# A nanobody against a tyrosine-centred site on ribonuclease P protein

A tyrosine projects from a helix of the ribonuclease P protein component from Eubacteriales, offering a binder both a ring to pack against and a hydroxyl for hydrogen bonding. The complexes described here are predicted, and every effect on binding is computed from those models rather than measured.

Target sequence: MKFTTSLKKNHEFKRVYTRGKSVASSHVVLYCLKNGYNANRLGITVGSKVGNAVIRNRVRRRLKEIYRISEDMFSKGWDLVLVSRVRAGEADFKEIRSDFLQVAAKLGLVKQPGLKKEC

Starting nanobody: QVQLVESGGGLVQPGGSLRLSCAASGSDFRLRMMGWYRQAPGEQRESVASMTDFDMTFYADSVKGRFTISRDNAKNTVALQMNSLKPEDTAVYYCHAVWGRGGRNKEYWGQGTQVTVSS

The predicted pose of the binder on its target:
Amino acid sequence: MKFTTSLKKNHEFKRVYTRGKSVASSHVVLYCLKNGYNANRLGITVGSKVGNAVIRNRVRRRLKEIYRISEDMFSKGWDLVLVSRVRAGEADFKEIRSDFLQVAAKLGLVKQPGLKKEC
Amino acid sequence: QVQLVESGGGLVQPGGSLRLSCAASGSDFRLRMMGWYRQAPGEQRESVASMTDFDMTFYADSVKGRFTISRDNAKNTVALQMNSLKPEDTAVYYCHAVWGRGGRNKEYWGQGTQVTVSS
């Protein structure tokens, strides 16, 4: 990743969940909170209801990859939490990616705005 | 206007158990986070446990393994199962909730319920 590091600490995740803006889709929910840095931080959460450890690890890797290939499109200065919904366990990569891009655009996180920012 | 109503506090011996409950009324929409804070006399209010509407949980280190948070998203209720209680757990426990829509968040607090752990 070029300008994104991991969210690591529990209180960083909680702050984003508590204070951040969010948009939900069928496969993912994206939370965002301004961080005041010239960089992004990404947390990925895959709940236990998504599946067993093998399924959850696959979904986590897919979410990380979807963000990584899209990173250049994102504005800097955001703490992000990307949450899988249960349906993501059985979805195609392209379906999850499509949902991710849609929620990111609705939050105003994509650099090429023809639209008002929601975050 | 969202109102939080707590129940389940009381006096219990060390090693005992209590279950706190909180219901949100006055709202038809799903709360993004519900949880519990506590405040002992002369101390700052601290987070105890929180749960998102996507089943992500947060626990204070001092209660991890002893307390379990759960919620019913359809009814906007949250419960805290407190096991292996210690005198250090004595405090007023406050229900906390976060409502969020688009770019706006509101926090709501209950009036508190007393938990006393004493011989």

Numbering runs sequentially along each chain, not by an antibody scheme. That tyrosine is the target's Tyr17, which the starting binder covers mainly with its second binding loop, CDR2. Each step edits the binder, starting from the best design so far.

## The Tyr17 helix and the neighbouring strand

Step 1 pairs Thr52Val with Asp55Tyr in CDR2. Thr52 rests on target Tyr17, and Asp55 forms a salt bridge with target Lys49. The prediction is reduced binding, so both edits are dropped. The variant has no reliable pose. Losing the charge pair may matter, but the two edits cannot be separated.

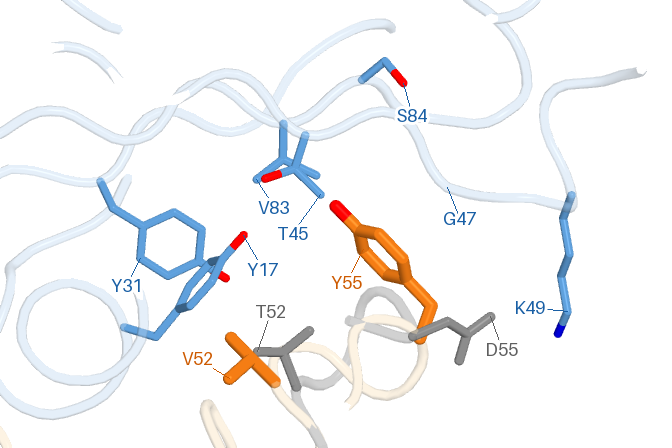
Thr52Val and Asp55Tyr laid onto the earlier pose near target Tyr17 and Lys49, with old side chains gray, new ones orange and target residues blue. These views use one predicted model apiece and draw its polar contacts as dashes; the description keeps to bonds found in a majority of the models.

Step 2 combines Arg32Asn in CDR1 with Met56Glu in CDR2. Arg32 hydrogen-bonds to the backbone of target Gly20, while Met56 lies against target Tyr17 and Thr45. Set against the starting design, this variant is a stronger predicted binder, and both edits stay. Glu56 packs against Tyr17 and hydrogen-bonds to it, while Asn32 only grazes target Ser22 and Tyr31. The new bond may help offset those lost, including one from binder Tyr37 to target Lys14.

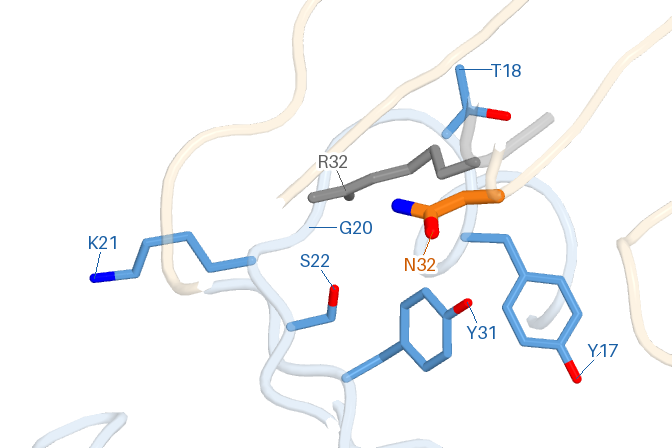
Arg32Asn near target Gly20, Ser22 and Tyr31.

Step 3 makes Gly103Trp and Asn105Trp in CDR3. Gly103 bonds backbone to backbone with target Ser22, and Asn105 bonds to the backbone of target Tyr17 and Gly20. The variant is expected to bind far less tightly than the best design so far and is discarded. It cannot be placed with confidence; perhaps the bulky rings keep the loop from approaching the target's main chain.

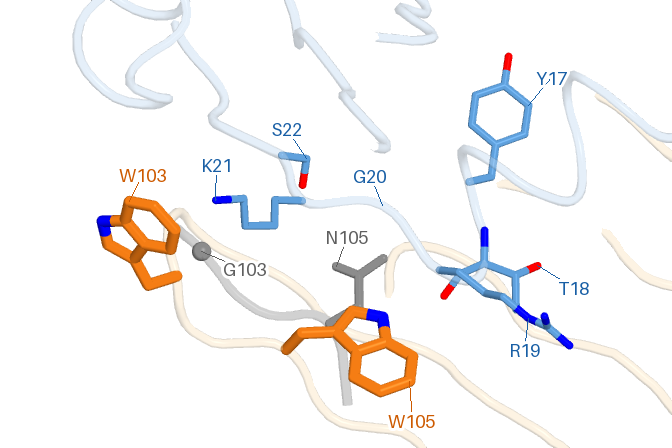
Gly103Trp and Asn105Trp laid onto the earlier pose beside target Tyr17 through Ser22.

Step 4 is Gly100His, at a CDR3 glycine that just brushes target Ser22. In the model it looks like an improvement, and it is kept. His100 hydrogen-bonds to the backbone of target Tyr17 and Gly20 and packs against Tyr17 and Tyr31, while binder Gly103 gains a bond to target Lys21. The polar ring probably fills space that glycine leaves empty.

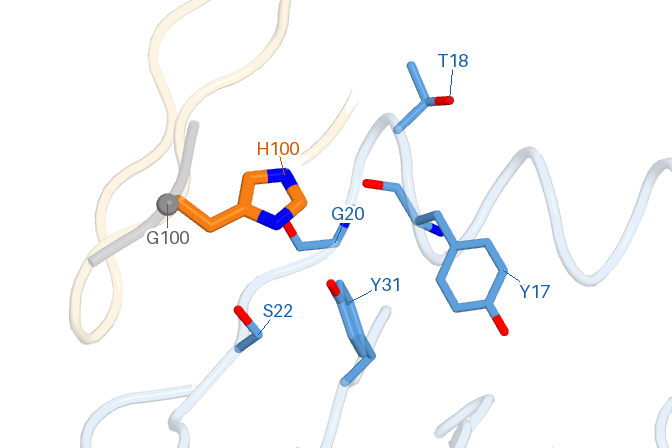
Gly100His among target Tyr17, Gly20, Ser22 and Tyr31.

## The aromatic patch under CDR2

Step 5 adds hydroxyls through Phe54Tyr and Phe58Tyr. Phe54 sits against target Tyr17, Tyr31, Thr45 and Val83, and Phe58 against target Asn10, Phe13, Lys14 and Tyr17. The pair seems to hurt predicted binding badly and is dropped. No dependable pose emerges, but a hydroxyl buried without a partner could be costly at either position.

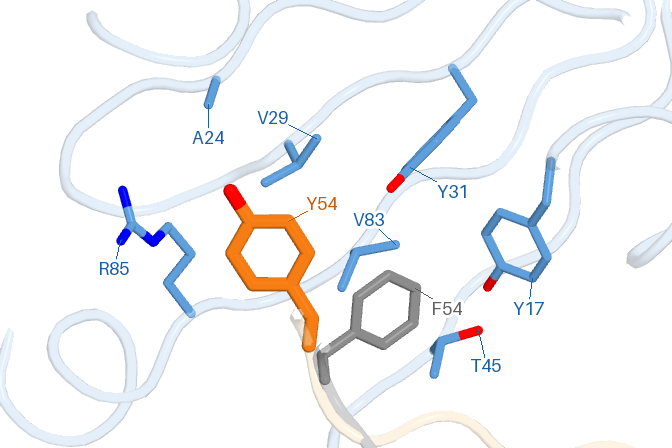
Phe54Tyr near target Tyr17, Val29, Tyr31 and Val83.

Step 6 joins Phe54Met with His100Arg. Both original rings touch target Tyr17 and Tyr31, and His100 also bonds to the target's backbone. The computed verdict is probably a much worse binder, so neither edit stays. The pose is uncertain. Flexible chains may fit this surface poorly, though either edit could be responsible.

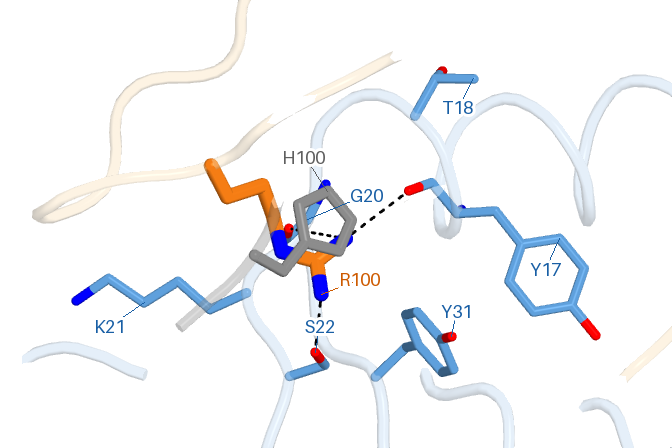
His100Arg near target Tyr17, Gly20 and Tyr31.

Step 7 tests Phe54Tyr alone, on the ring nestled among target Tyr17, Tyr31, Thr45 and Val83. The prediction is sharply reduced binding, and Phe54 remains. Again the complex cannot be modelled confidently. This edit alone could account for step 5, suggesting that the largely nonpolar patch cannot accommodate the hydroxyl. The effect of Phe58Tyr stays unknown.

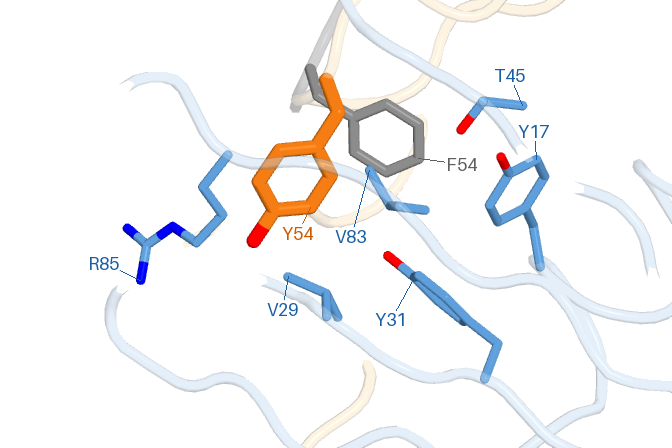
Phe54Tyr beside target Tyr31, Thr45, Val83 and Arg85.

Step 8 is Thr52Met, lengthening a side chain that rests on target Tyr17. Compared with the best design so far, it is a stronger binder in the model and is carried forward. Met52 reaches target Tyr31 as well as Tyr17, although binder Gly103 loses its bond to target Lys21. Methionine's length and polarizable sulfur plausibly suit the two rings.

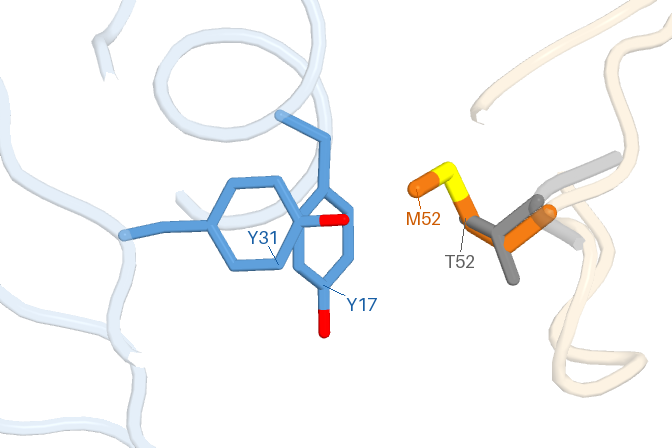
Thr52Met with target Tyr17 and Tyr31.

## Around target Thr18, Tyr17 and Lys14

Step 9 is Val98Ile, at a CDR3 valine packed against target Thr18. Taken alone, it may well bind as tightly as the best design so far, by prediction, and is not adopted. Ile98 touches the same threonine, and binder Asn105 gains a bond to the backbone of target Gly20. The extra carbon apparently adds little.

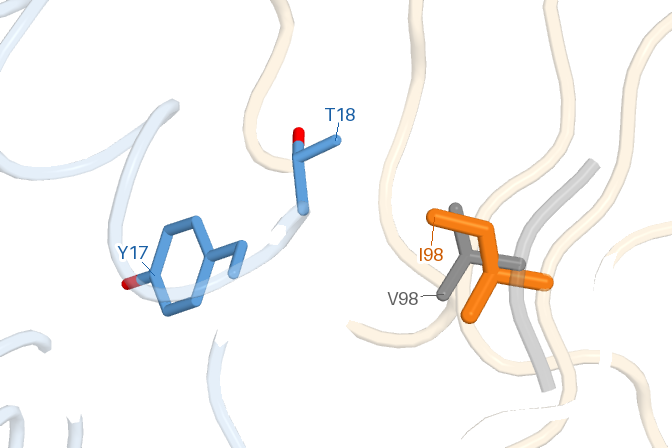
Val98Ile beside target Tyr17 and Thr18.

Step 10 reverses a CDR3 charge with Glu107Arg, where Glu107 hardly reaches target Thr18. The modelled result looks like a wash, so Glu107 stays. Arg107 lies near the like charge of target Arg19, while binder Asn105 again bonds to target Gly20. These effects may cancel, or both may be small.

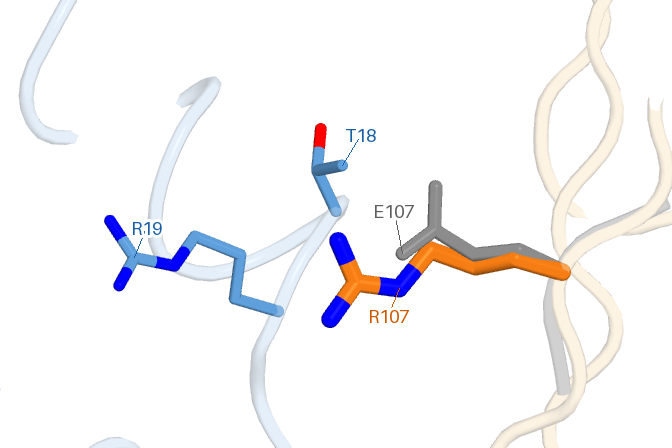
Glu107Arg beside target Thr18 and Arg19.

Step 11 combines Asn32Ile in CDR1 with Ser50Gln in CDR2. Asn32 only skims target Tyr31, as Ser50 does target Lys14. Together they seem to hurt predicted binding severely and are dropped. With no trustworthy pose, the contacts do not explain the loss.

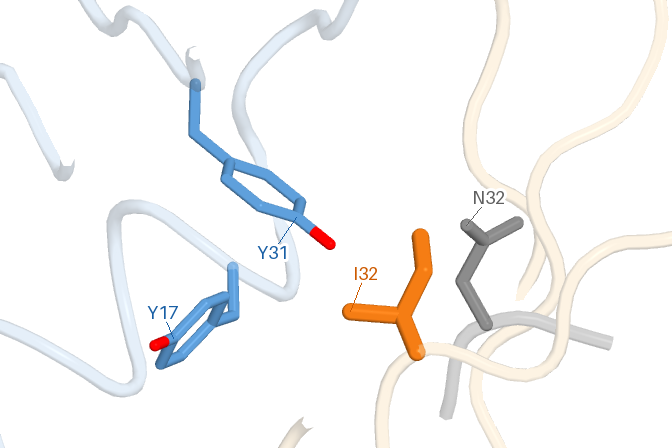
Asn32Ile near target Tyr17 and Tyr31.

Step 12 makes Glu56Met and His100Thr. Glu56 hydrogen-bonds to target Tyr17, while His100 bonds to the target's backbone and packs against its Ser22 and Tyr31. The computed change is probably neutral and is not kept. Met56 scarcely meets Tyr17, and binder Asp55 loses its salt bridge, but Thr100 packs against target Lys21 and hydrogen-bonds to Ser22. New bonds along this strand may compensate for the losses.

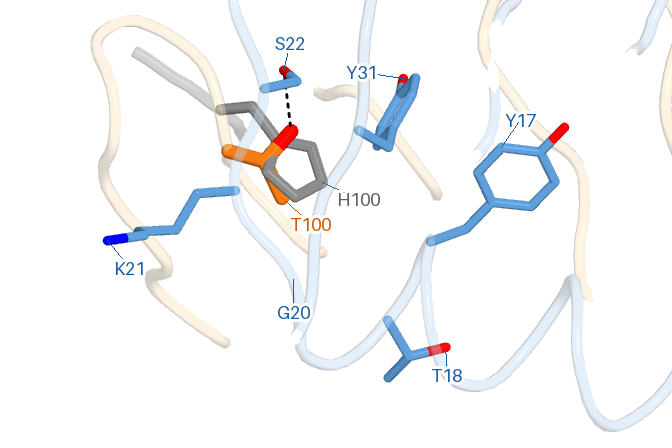
His100Thr near target Lys21, Ser22 and Tyr31.

Step 13 is Ser50Tyr, enlarging the serine at the edge of target Lys14. The prediction is greatly reduced binding, so Ser50 stays. Tyr50 packs against target Lys14 and Tyr17, but binder Glu56 loses its hold on Tyr17 and binder Phe54 leaves target Thr45. The new ring seems to win its contacts by displacing more useful ones.

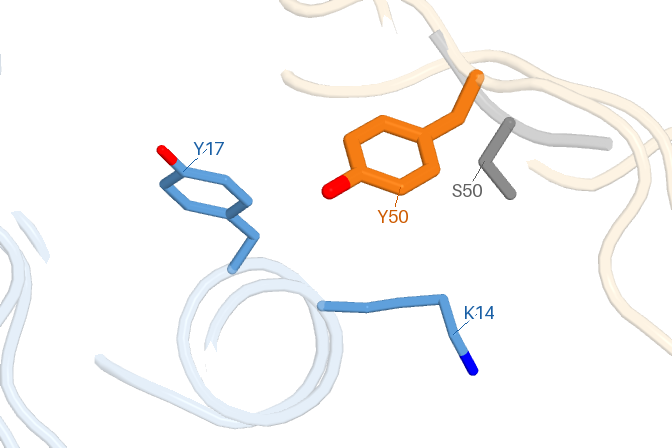
Ser50Tyr with target Lys14 and Tyr17.

## CDR3 and CDR2 along the helix

Step 14 pairs Asn105Arg with Glu107His. Asn105 now bonds to the backbone of target Thr18, a residue Glu107 only brushes. Against the best design so far, the variant is a stronger predicted binder, and both edits stay. Arg105 bonds to the backbone of target Arg19 and Gly20 and lies along Arg19, while His107 packs against Thr18 and bonds to its backbone. Some contacts elsewhere lapse, including binder Phe54 with target Tyr31. Carbonyls exposed at a helix end welcome hydrogen-bond donors, which may explain the pair's gain.

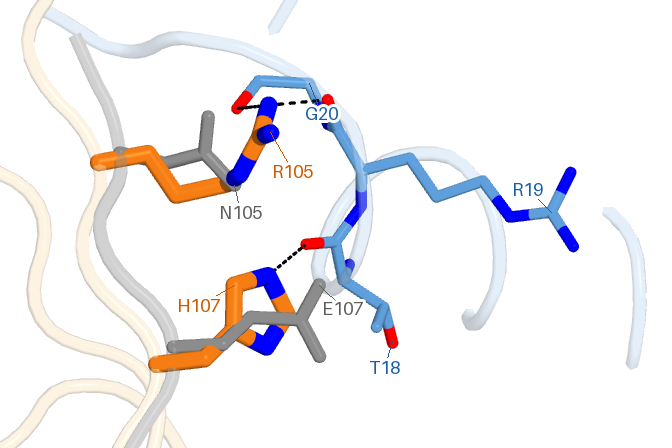
Asn105Arg and Glu107His beside target Thr18, Arg19 and Gly20.

Step 15 combines Val98Ile with Gly102Asp in CDR3. Val98 now only grazes target Tyr17 and Thr18, as Gly102 does target Ser22 and Val23. The model suggests this variant may well bind more tightly, and both edits are kept. Ile98 packs against Thr18 as binder His107 stops doing so, and binder Arg105 gains a bond to Thr18's backbone. Asp102 makes little contact. Val98Ile alone is neutral in step 9, so the gain could reflect Asp102, the changed surroundings or both.

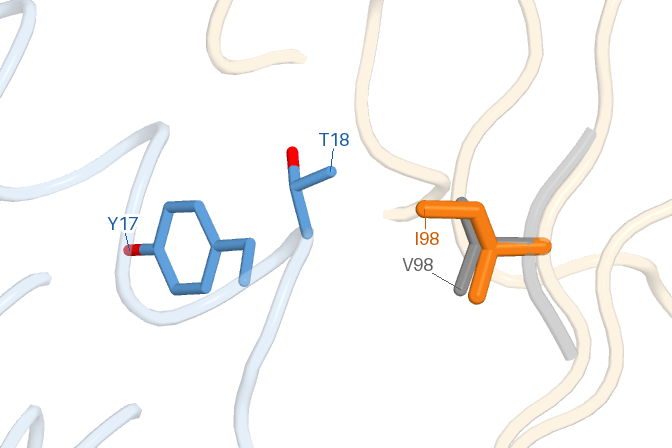
Val98Ile next to target Tyr17 and Thr18.

Step 16 tests Glu56Met alone, replacing the glutamate that packs against and hydrogen-bonds to target Tyr17. In the prediction it looks like a step backward, and Glu56 stays. Met56 lies against target Phe13 and Tyr17 but lacks the hydrogen bond. This supports a role for that bond in step 2, and for compensation in step 12.

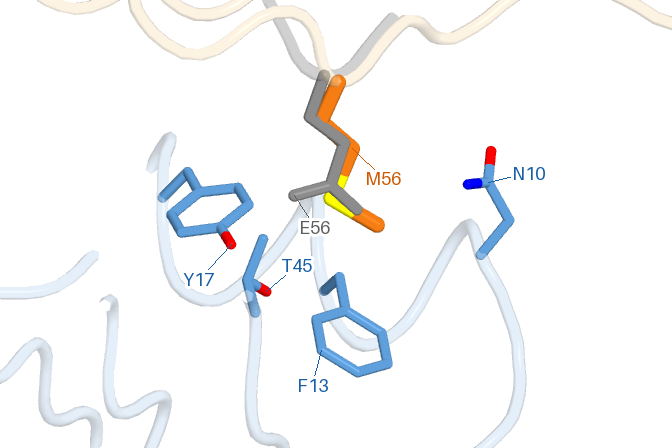
Glu56Met among target Phe13, Tyr17 and Thr45.

Step 17 is Ser50Asp, at the serine lightly touching target Lys14. The computed change is probably neutral, so it is not adopted. Asp50 forms a salt bridge with Lys14, but the cost of stripping water from both charges may cancel the attraction.

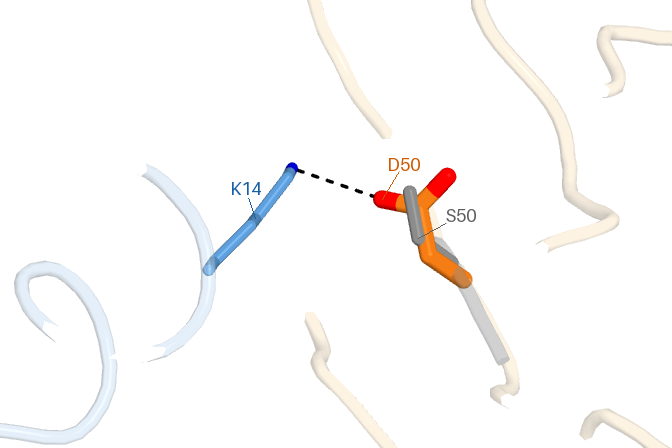
Ser50Asp with target Lys14.

## The whole interface

The overall best design comes from step 15 and carries Arg32Asn, Thr52Met, Met56Glu, Val98Ile, Gly100His, Gly102Asp, Asn105Arg and Glu107His. It is predicted to bind far better than the start, with a confidently modelled interface.

Final nanobody: QVQLVESGGGLVQPGGSLRLSCAASGSDFRLNMMGWYRQAPGEQRESVASMMDFDETFYADSVKGRFTISRDNAKNTVALQMNSLKPEDTAVYYCHAIWHRDGRRKHYWGQGTQVTVSS

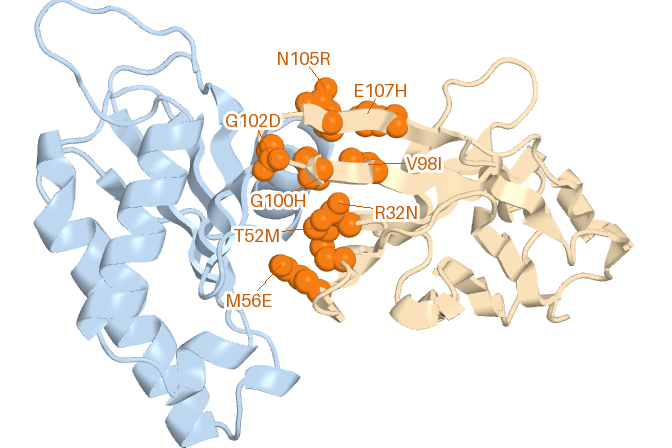
The final complex, with the target pale blue, the binder pale orange and side chains that differ from the start as orange spheres.

The predictions favor a binder that surrounds target Tyr17 with nonpolar side chains, here Met33, Met52, Phe54 and Phe58, and offers it a hydrogen-bond partner in Glu56. In CDR3, they favor a polar side chain at position 100 and, as a pair, Arg105 and His107, all bonding to the target's backbone. Binder Ile98 covers target Thr18, and binder Gly103 pairs with target Ser22.

They disfavor tyrosine at binder position 54 or 50, methionine alone in place of Glu56, and tryptophans together at 103 and 105. An added contact, even a salt bridge, need not improve predicted binding, and one that disturbs the arrangement around target Tyr17 can cost a great deal.